# Antibody recognition of a halobacterial output domain

The starting design was an antibody Fv whose heavy-chain CDR-H3 lay against a helical stretch of its target, a halobacterial output domain-containing protein, while light-chain CDR-L1 reached the adjoining loop. All structures and binding outcomes are computational predictions, and none was measured experimentally.

Target sequence: MASDDPLDDLYADDTPYDRERLVDTVGEFVQVDPDTGEPVQMAAFFDLDPKSQAVALLLYRQVAVELGEIAEDDVAVDALWVDKHSDGEEFEIIDHLYDFEFTTDSDGTMGFYVPRNRIVTALDYLERRA

Starting design: VH: QVQLVQSGAEVKKPGSSVKVSCKASGYKFSDDLSHWVRQAPGQGLEWIGYIDLLDEEDEYNQNFKDKATITADESTNTAYMELSSLRSEDTAFYFCARGHILLYYWGQGTTVTVSS VL: DIQLTQSPSSLSASVGDRVTMSCKSSQSLYYNPKSNVPLAWYQQKPGKAPKLLIYWTSNLASGVPSRFSGSGSGTDFTLTISSLQPEDIATYYCHQYHNQRTFGGGTKLEIK

Here is the predicted structure of the unmutated complex.
């Protein structure tokens, strides 16, 4: 049934993304180690440019939160972590992390994550580069 | 290892043009930009412009828009800058640099001397 | 155009000194939604190309000694060398890449 108050349509959705889309898109590139929760890069991951590799890894963090492998408060990662799991150089990676419109830094702590209301934008980016 | 190697020094007469090359090795074009920077003798650094070799989008410092033309050959991993209508005040070191927003890798610089 | 004013234009200090130099922007370098802003520092030794030291205000580039640090916000930015070494003789340039990329005039650092 339609809402009784049309102004309620202006509230942001608490879960603004399709969980199946998130899993399907990320899973092509990065999967979750069932024993450790660490990222397992698929062959297709290494065909991505370093900028897109960073996006895949950030979205993997969201998948890991949804799976309960990491706490929501621990979702942010720094450029050193991204460098360790990708082909980019650390300073290039930081540059990309600051440049994305869909990332947020953890209040000057050098940690970056994709906030829930920006996951769709990050998925759009990765799917266009895939 | 990433290396940017620029063409050699040039001595030119006023009114002529010069084309400086910058060949990259150990680095493939990606979502990166090919930048050029000028440094007149004893002076600071001036950004000239860039080209994105994947989509050929470019941007120039307004002061160089009618002076410099930046091009590239993706197949040889080489960027070029042509300076036209040379004047004595165009005498400078010219650096190429690669990066996205930042200038991560730099060439060794090319001296262009304009004298009559 | 965003103008960057560096001060002092030259600086002389002794080995082991704490050295601080300033970069002031004519406009705020706000960059939504990040807390750091698009300001970098480059080191240039005589006869050499510039080398990236600091980017996004405070991030240390790979291979740069930890005695270097950057800070600032809005229009006021600082490069600090905690304990000056002989190899730090250079000219230091701030650089903004918010709009129409510009460099400061440089601070020339010499050993006393």
């Amino acid at each position: 049934m339609a809402s009784d108050d049309p102004l309620d349509d202006l509230y942001a959705d608490d879960t603004p993304y399709d969980r199946e889309r998130l899993v399907d898109t990320v899973g092509e590139f990065v999967q979750v180690d069932p024993d450790t929760g660490e990222p397992v890069q698929m062959a297709a991951f290494f065909d991505l440019d370093p900028k897109s590799q960073a996006v895949a890894l950030l979205l993997y963090r969201q998948v890991a939160v949804e799976l309960g492998e990491i706490a929501e408060d621990d979702v942010a990662v720094d450029a050193l972590w991204v460098d360790k799991h990708s082909d980019g150089e650390e300073f290039e990676i930081i540059d990309h992390l600051y440049d994305f419109e869909f990332t947020t830094d953890s209040d000057g702590t050098m940690g970056f994550y994709v906030p829930r209301n920006r996951i769709v934008t990050a998925l759009d980016y990765l799917e266009r580069r895939a | 290892q990433v290396q940017l190697v620029q063409s050699g020094a040039e001595v030119k007469k006023p009114g002529s043009s010069v084309k400086v090359s910058c060949k990259a090795s150990g680095y493939k074009f990606s979502d990166d930009l090919s930048h050029w920077v000028r440094q007149a003798p004893g002076q600071g650094l001036e950004w000239i412009g860039y080209i994105d070799l994947l989509d050929e989008e470019d941007e120039y410092n307004q002061n160089f828009k009618d002076k410099a033309t930046i091009t590239a050959d993706e197949s040889t991993n080489t960027a070029y800058m042509e300076l036209s209508s040379l004047r004595s005040e165009d005498t400078a070191f010219y650096f190429c640099a690669r990066g996205h927003i930042l200038l991560y890798y730099w060439g060794q610089g090319t001296t262009v001397t304009v004298s009559s | 155009d965003i103008q960057l004013t560096q001060s002092p234009s030259s600086l002389s200090a002794s080995v082991g000194d704490r050295v601080t130099m300033s970069c002031k922007s004519s406009q705020s370098l706000y960059y939504n939604p990040k807390s750091n802003v698009p300001l970098a520092w480059y080191q240039q030794k005589p006869g050499k190309a510039p080398k990236l030291l600091i980017y996004w205000t405070s991030n240390l580039a790979s291979g740069v000694p930890s005695r270097f640090s950057g800070s600032g916000s809005g229009t006021d930015f600082t490069l600090t060398i905690s304990s000056l070494q002989p190899e730090d003789i250079a000219t230091y340039y701030c650089h903004q890449y918010h709009n129409q990329r510009t460099f400061g005039g440089g601070t020339k650092l010499e050993i006393k």

Numbering is sequential along each chain. Each design was compared with its template, the best design up to that point.

## CDR-H3 and the target helix

The first design combined heavy-chain L to R at position 102 with light-chain N to V at position 59. The original residues rested against the target's D95 and M110, respectively. This design was expected to be a weaker binder. It yielded no reliable pose, and neither mutation could be singled out.

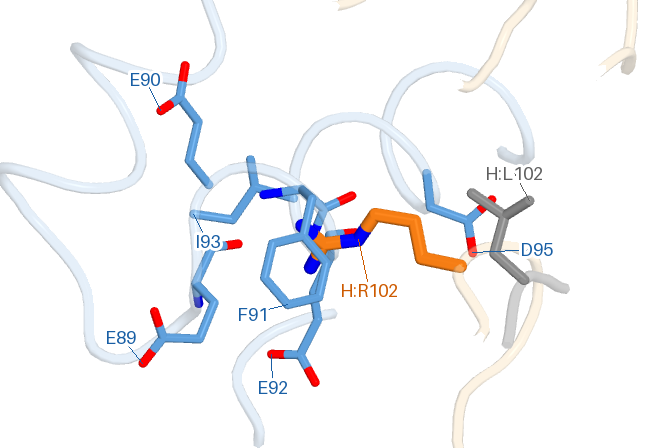
Heavy-chain L to R at position 102 near target F91, E92 and D95, with the old side chain gray, the new one orange and target residues blue. Throughout, dashed lines are the polar contacts of just the one model drawn; some don't hold up in repeat predictions, and the text doesn't count them.

Heavy-chain Y to L at position 104 replaced a ring lying against the target's F91 and E92. A weaker binder was expected. The model could not place it with confidence, possibly because leucine offers less surface than tyrosine.

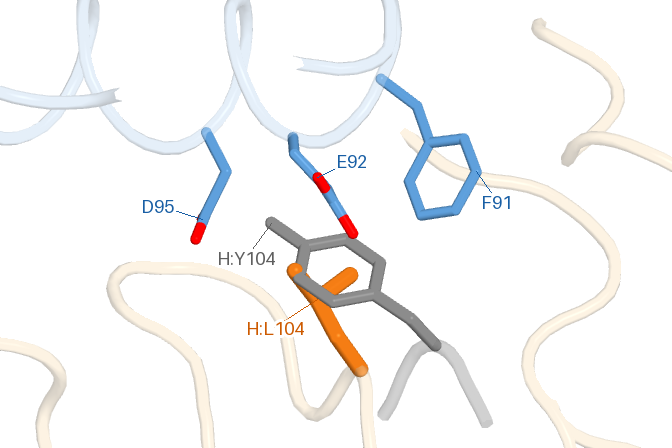
Heavy-chain Y to L at position 104, with target F91, E92 and D95.

## CDR-L1 and the target loop

Light-chain K to R at position 34 altered a residue that hydrogen-bonded to the target backbone at Y98, F100 and T103. The design was expected to bind more weakly, and its placement was uncertain. Arginine keeps the charge, but its broad, flat tip may not fit where lysine's compact amine met several carbonyls.

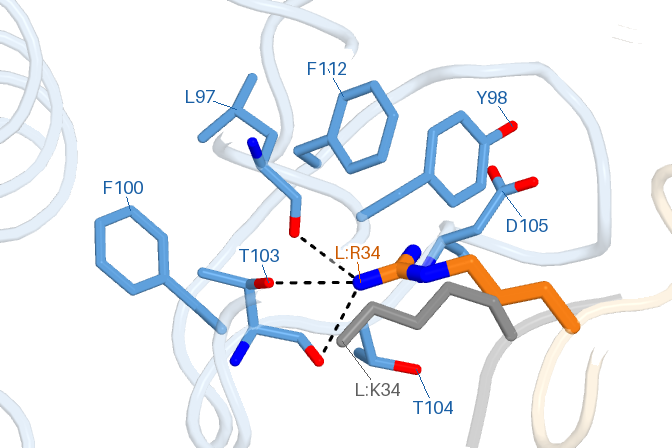
Light-chain K to R at position 34, with target Y98, F100 and T103.

Next came light-chain P to F at position 33, where proline only grazed the target's T103 and D105. The result was expected to be a stronger binder and became the template. Phenylalanine merely brushed target R118, while light-chain N32 gained a hydrogen bond to the target's D99 backbone. Removing proline may have let the loop settle differently.

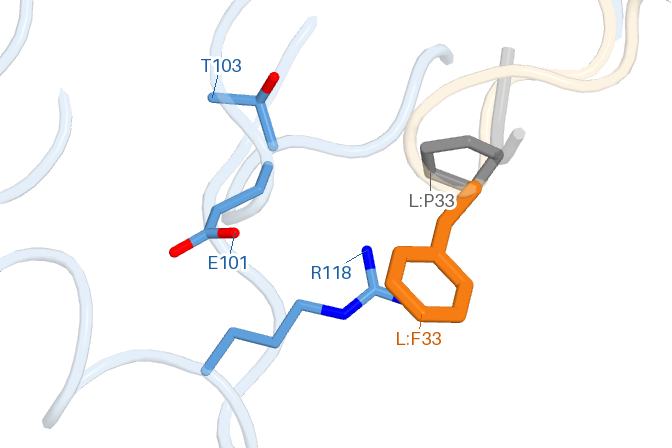
Light-chain P to F at position 33, with target E101, T103 and R118.

## The heavy-chain loops

Three heavy-chain mutations followed together: L to F at position 54, H to D at position 100 and I to L at position 101. L54 had no stable contact, H100 lay against target D95 and H96, and I101 against target D95 and D99. This design was expected to be a much stronger binder, and all three mutations were carried forward.

F54 reached the target's R128 and R129, and L101 touched its Y98 and D99. D100 formed a salt bridge with target K51 and a hydrogen bond with target H96, which perhaps outweighed repulsion from target D95 and D99. The individual contributions were not separated.

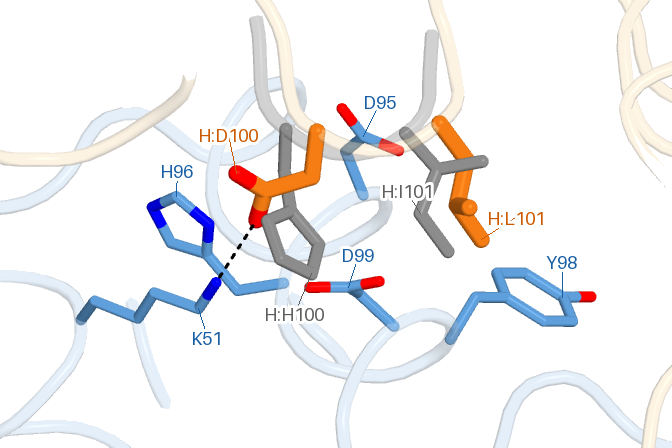
Heavy-chain H to D at position 100 and I to L at position 101, with target K51, D95, H96, Y98 and D99.

Heavy-chain D to F at position 32 was paired with E to G at position 56. D32 had skimmed the target's H96, and E56 made no lasting contact. Expected binding weakened. F32 met target E92, but heavy-chain D100 lost its backbone hydrogen bond to target D95. Either the bulky ring or the flexible glycine could have disturbed the fit.

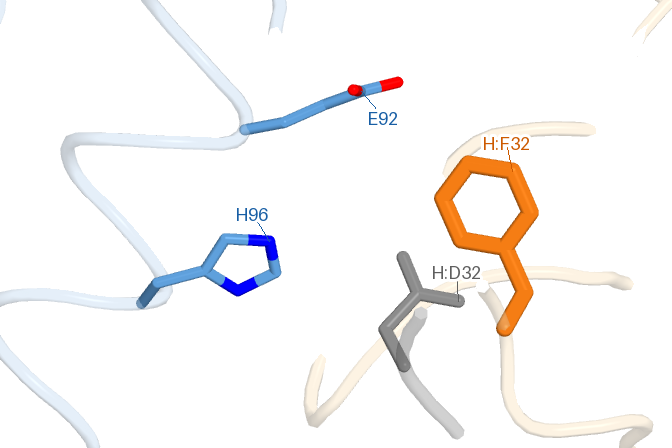
Heavy-chain D to F at position 32, with target E92 and H96.

## The edges of the interface

In the light chain, S to H at position 35 accompanied N to R at position 59. S35 had hydrogen-bonded to the target's D105 and G108 backbone, while N59 lightly touched its Y98 and M110. The pair was expected to make a weaker binder. H35 kept the bonds to D105 but lost that to G108, and R59 leaned on M110. The larger side chains may have suited this loop less well.

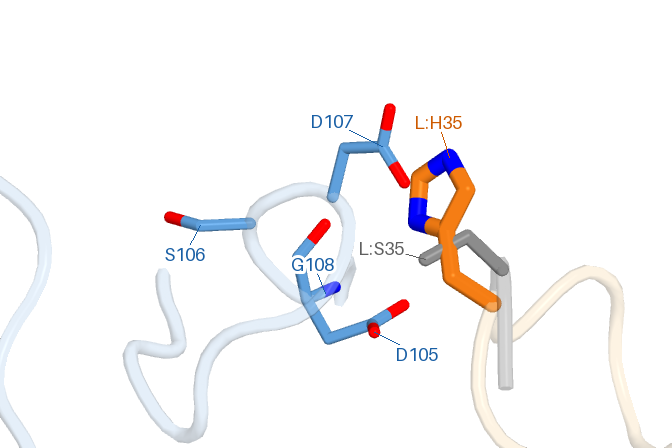
Light-chain S to H at position 35, with target D105, D107 and G108.

Another design carried heavy-chain Y to R at position 27 and F to Y at position 54. Y27 had rested on target E92, and F54 on target R128 and R129. It was expected to be a weaker binder. R27 found no steady partner and Y54 retained only R129, so lost packing at either site was a plausible cause.

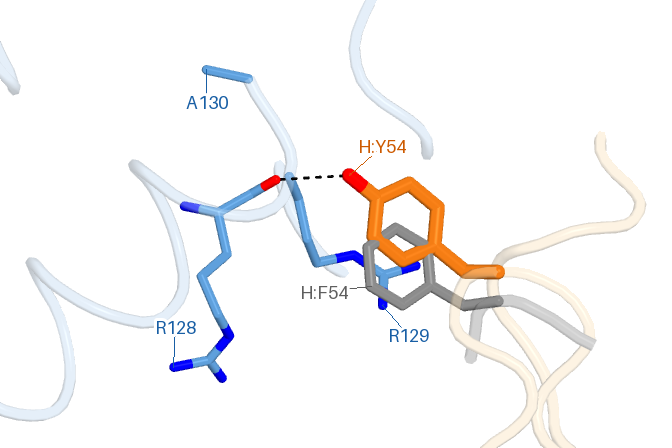
Heavy-chain F to Y at position 54, with target R128 and R129.

Light-chain N to V at position 36 changed a residue that both touched and hydrogen-bonded to the target's Y98. The expectation was for a weaker binder. Valine preserved the packing but could not supply the hydrogen bond, suggesting that the amide mattered.

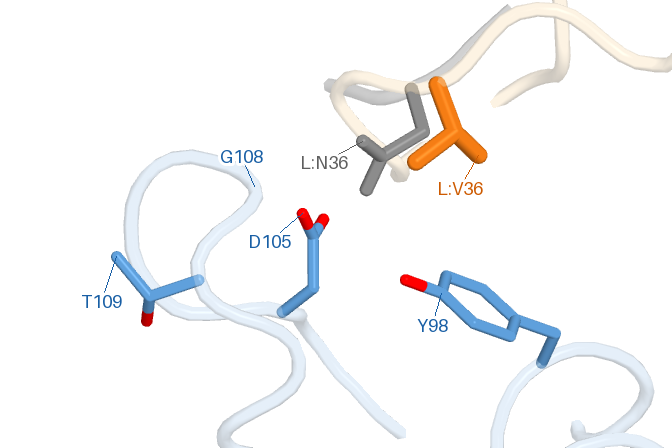
Light-chain N to V at position 36, beside target Y98.

Heavy-chain D to Q at position 32 revisited the aspartate that skimmed target H96. Expected binding was essentially unchanged, and the template stayed. Glutamine lay against target E92, but neither that contact nor removing the charge appeared to help.

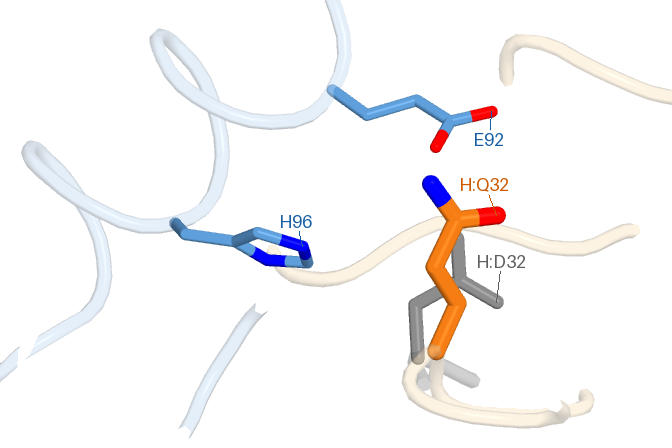
Heavy-chain D to Q at position 32, with target E92 and H96.

Light-chain F to Y at position 33 came with N to L at position 59. In this template F33 lay against target E101 and R118, and N59 grazed target Y98 and M110. A much weaker binder was expected. Y33 nevertheless hydrogen-bonded to target T104, D105 and R118, and L59 pressed against Y98 and M110. Heavy-chain L102 and Y105 lost hydrogen bonds to the target helix, so the local gains may have come at the expense of CDR-H3.

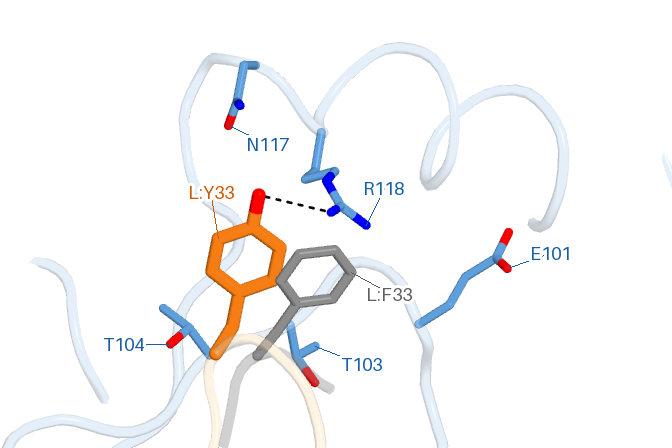
Light-chain F to Y at position 33, with target E101, T104 and R118.

## CDR-H1 and the light-chain loops

Heavy-chain D to S at position 31 was combined with light-chain A to L at position 61. D31 had touched target P50 and sat near the like charges of target D49 and E92, while A61 scarcely reached target F91. The combination was expected to be a stronger binder and became the template. S31 settled against D49, L61 covered F91, and heavy-chain F29 gained contact with P50. Reduced repulsion and added hydrophobic contact were both plausible reasons.

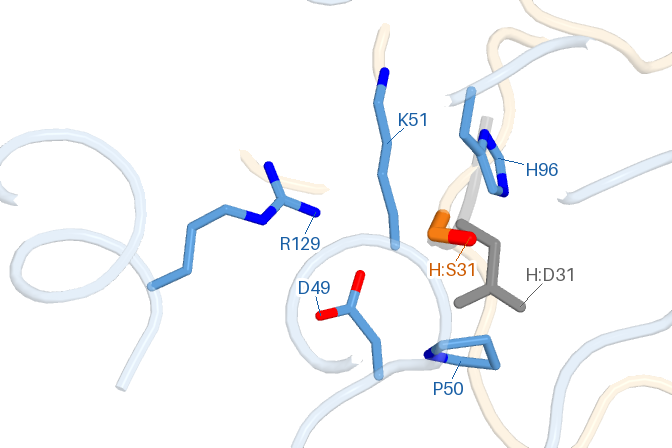
Heavy-chain D to S at position 31, with target D49, P50 and K51.

Light-chain N to R at position 59 was then tested alone, replacing a slight contact with target M110. This design was expected to be a weaker binder. Arginine made fuller contact with M110, while heavy-chain K28 lost its packing against target D87. These changes offered no clear explanation.

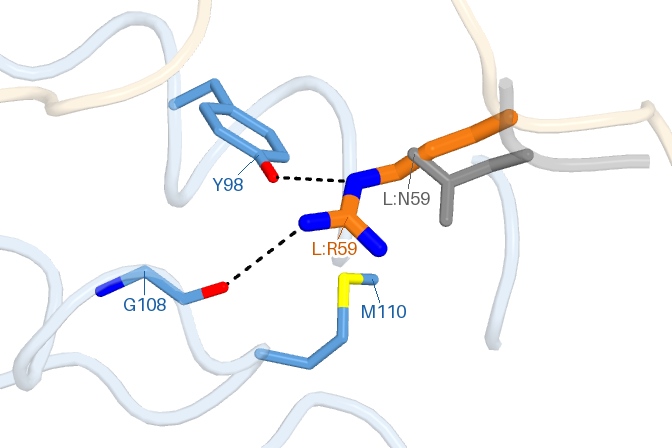
Light-chain N to R at position 59, with target Y98, G108 and M110.

Light-chain S to H at position 35 was also isolated, replacing the serine bonded to target D105 and G108. Binding was expected to weaken. Histidine kept both partners and added contact with target D107, although heavy-chain K28 again lost its packing on target D87. The local contacts did not account for the result.

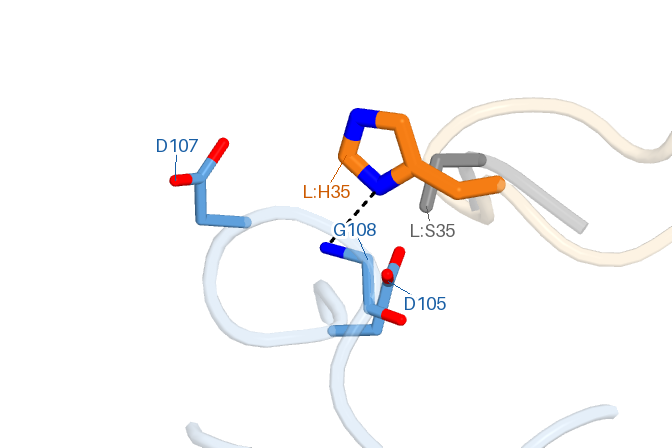
Light-chain S to H at position 35, with target D105, D107 and G108.

## What the target favored

The best design carried heavy-chain S31, F54, D100 and L101 with light-chain F33 and L61. It was expected to be a much stronger binder than the starting design, with moderate confidence in the modeled interface.

Final design: VH: QVQLVQSGAEVKKPGSSVKVSCKASGYKFSSDLSHWVRQAPGQGLEWIGYIDLFDEEDEYNQNFKDKATITADESTNTAYMELSSLRSEDTAFYFCARGDLLLYYWGQGTTVTVSS VL: DIQLTQSPSSLSASVGDRVTMSCKSSQSLYYNFKSNVPLAWYQQKPGKAPKLLIYWTSNLLSGVPSRFSGSGSGTDFTLTISSLQPEDIATYYCHQYHNQRTFGGGTKLEIK

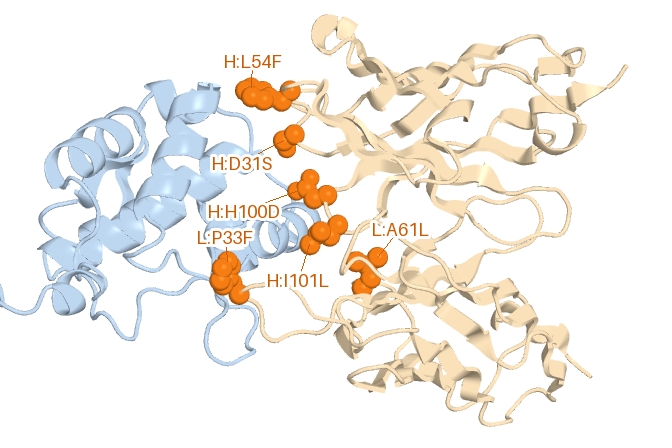
The final complex, with the target pale blue, the binder pale orange and mutated side chains as orange spheres.

Along the target helix from F91 to D99, the predictions favored an aromatic heavy-chain Y104, leucines at heavy-chain 101 and 102, and an acidic heavy-chain D100 within reach of target K51. Around target Y98 and the following loop, they favored precise hydrogen bonding from light-chain K34, S35 and N36. At the margins, they favored phenylalanine at light-chain 33 and heavy-chain 54 near target arginines, a small neutral residue at heavy-chain 31, and a hydrophobic light-chain 61 over target F91. Of the mutations carried forward, only the one to light-chain F33 was tested alone.

The predictions argued against shrinking heavy-chain Y104, enlarging light-chain K34 or S35, removing the amide of light-chain N36, and placing arginine at light-chain 59. Extra contacts alone did not ensure stronger predicted binding.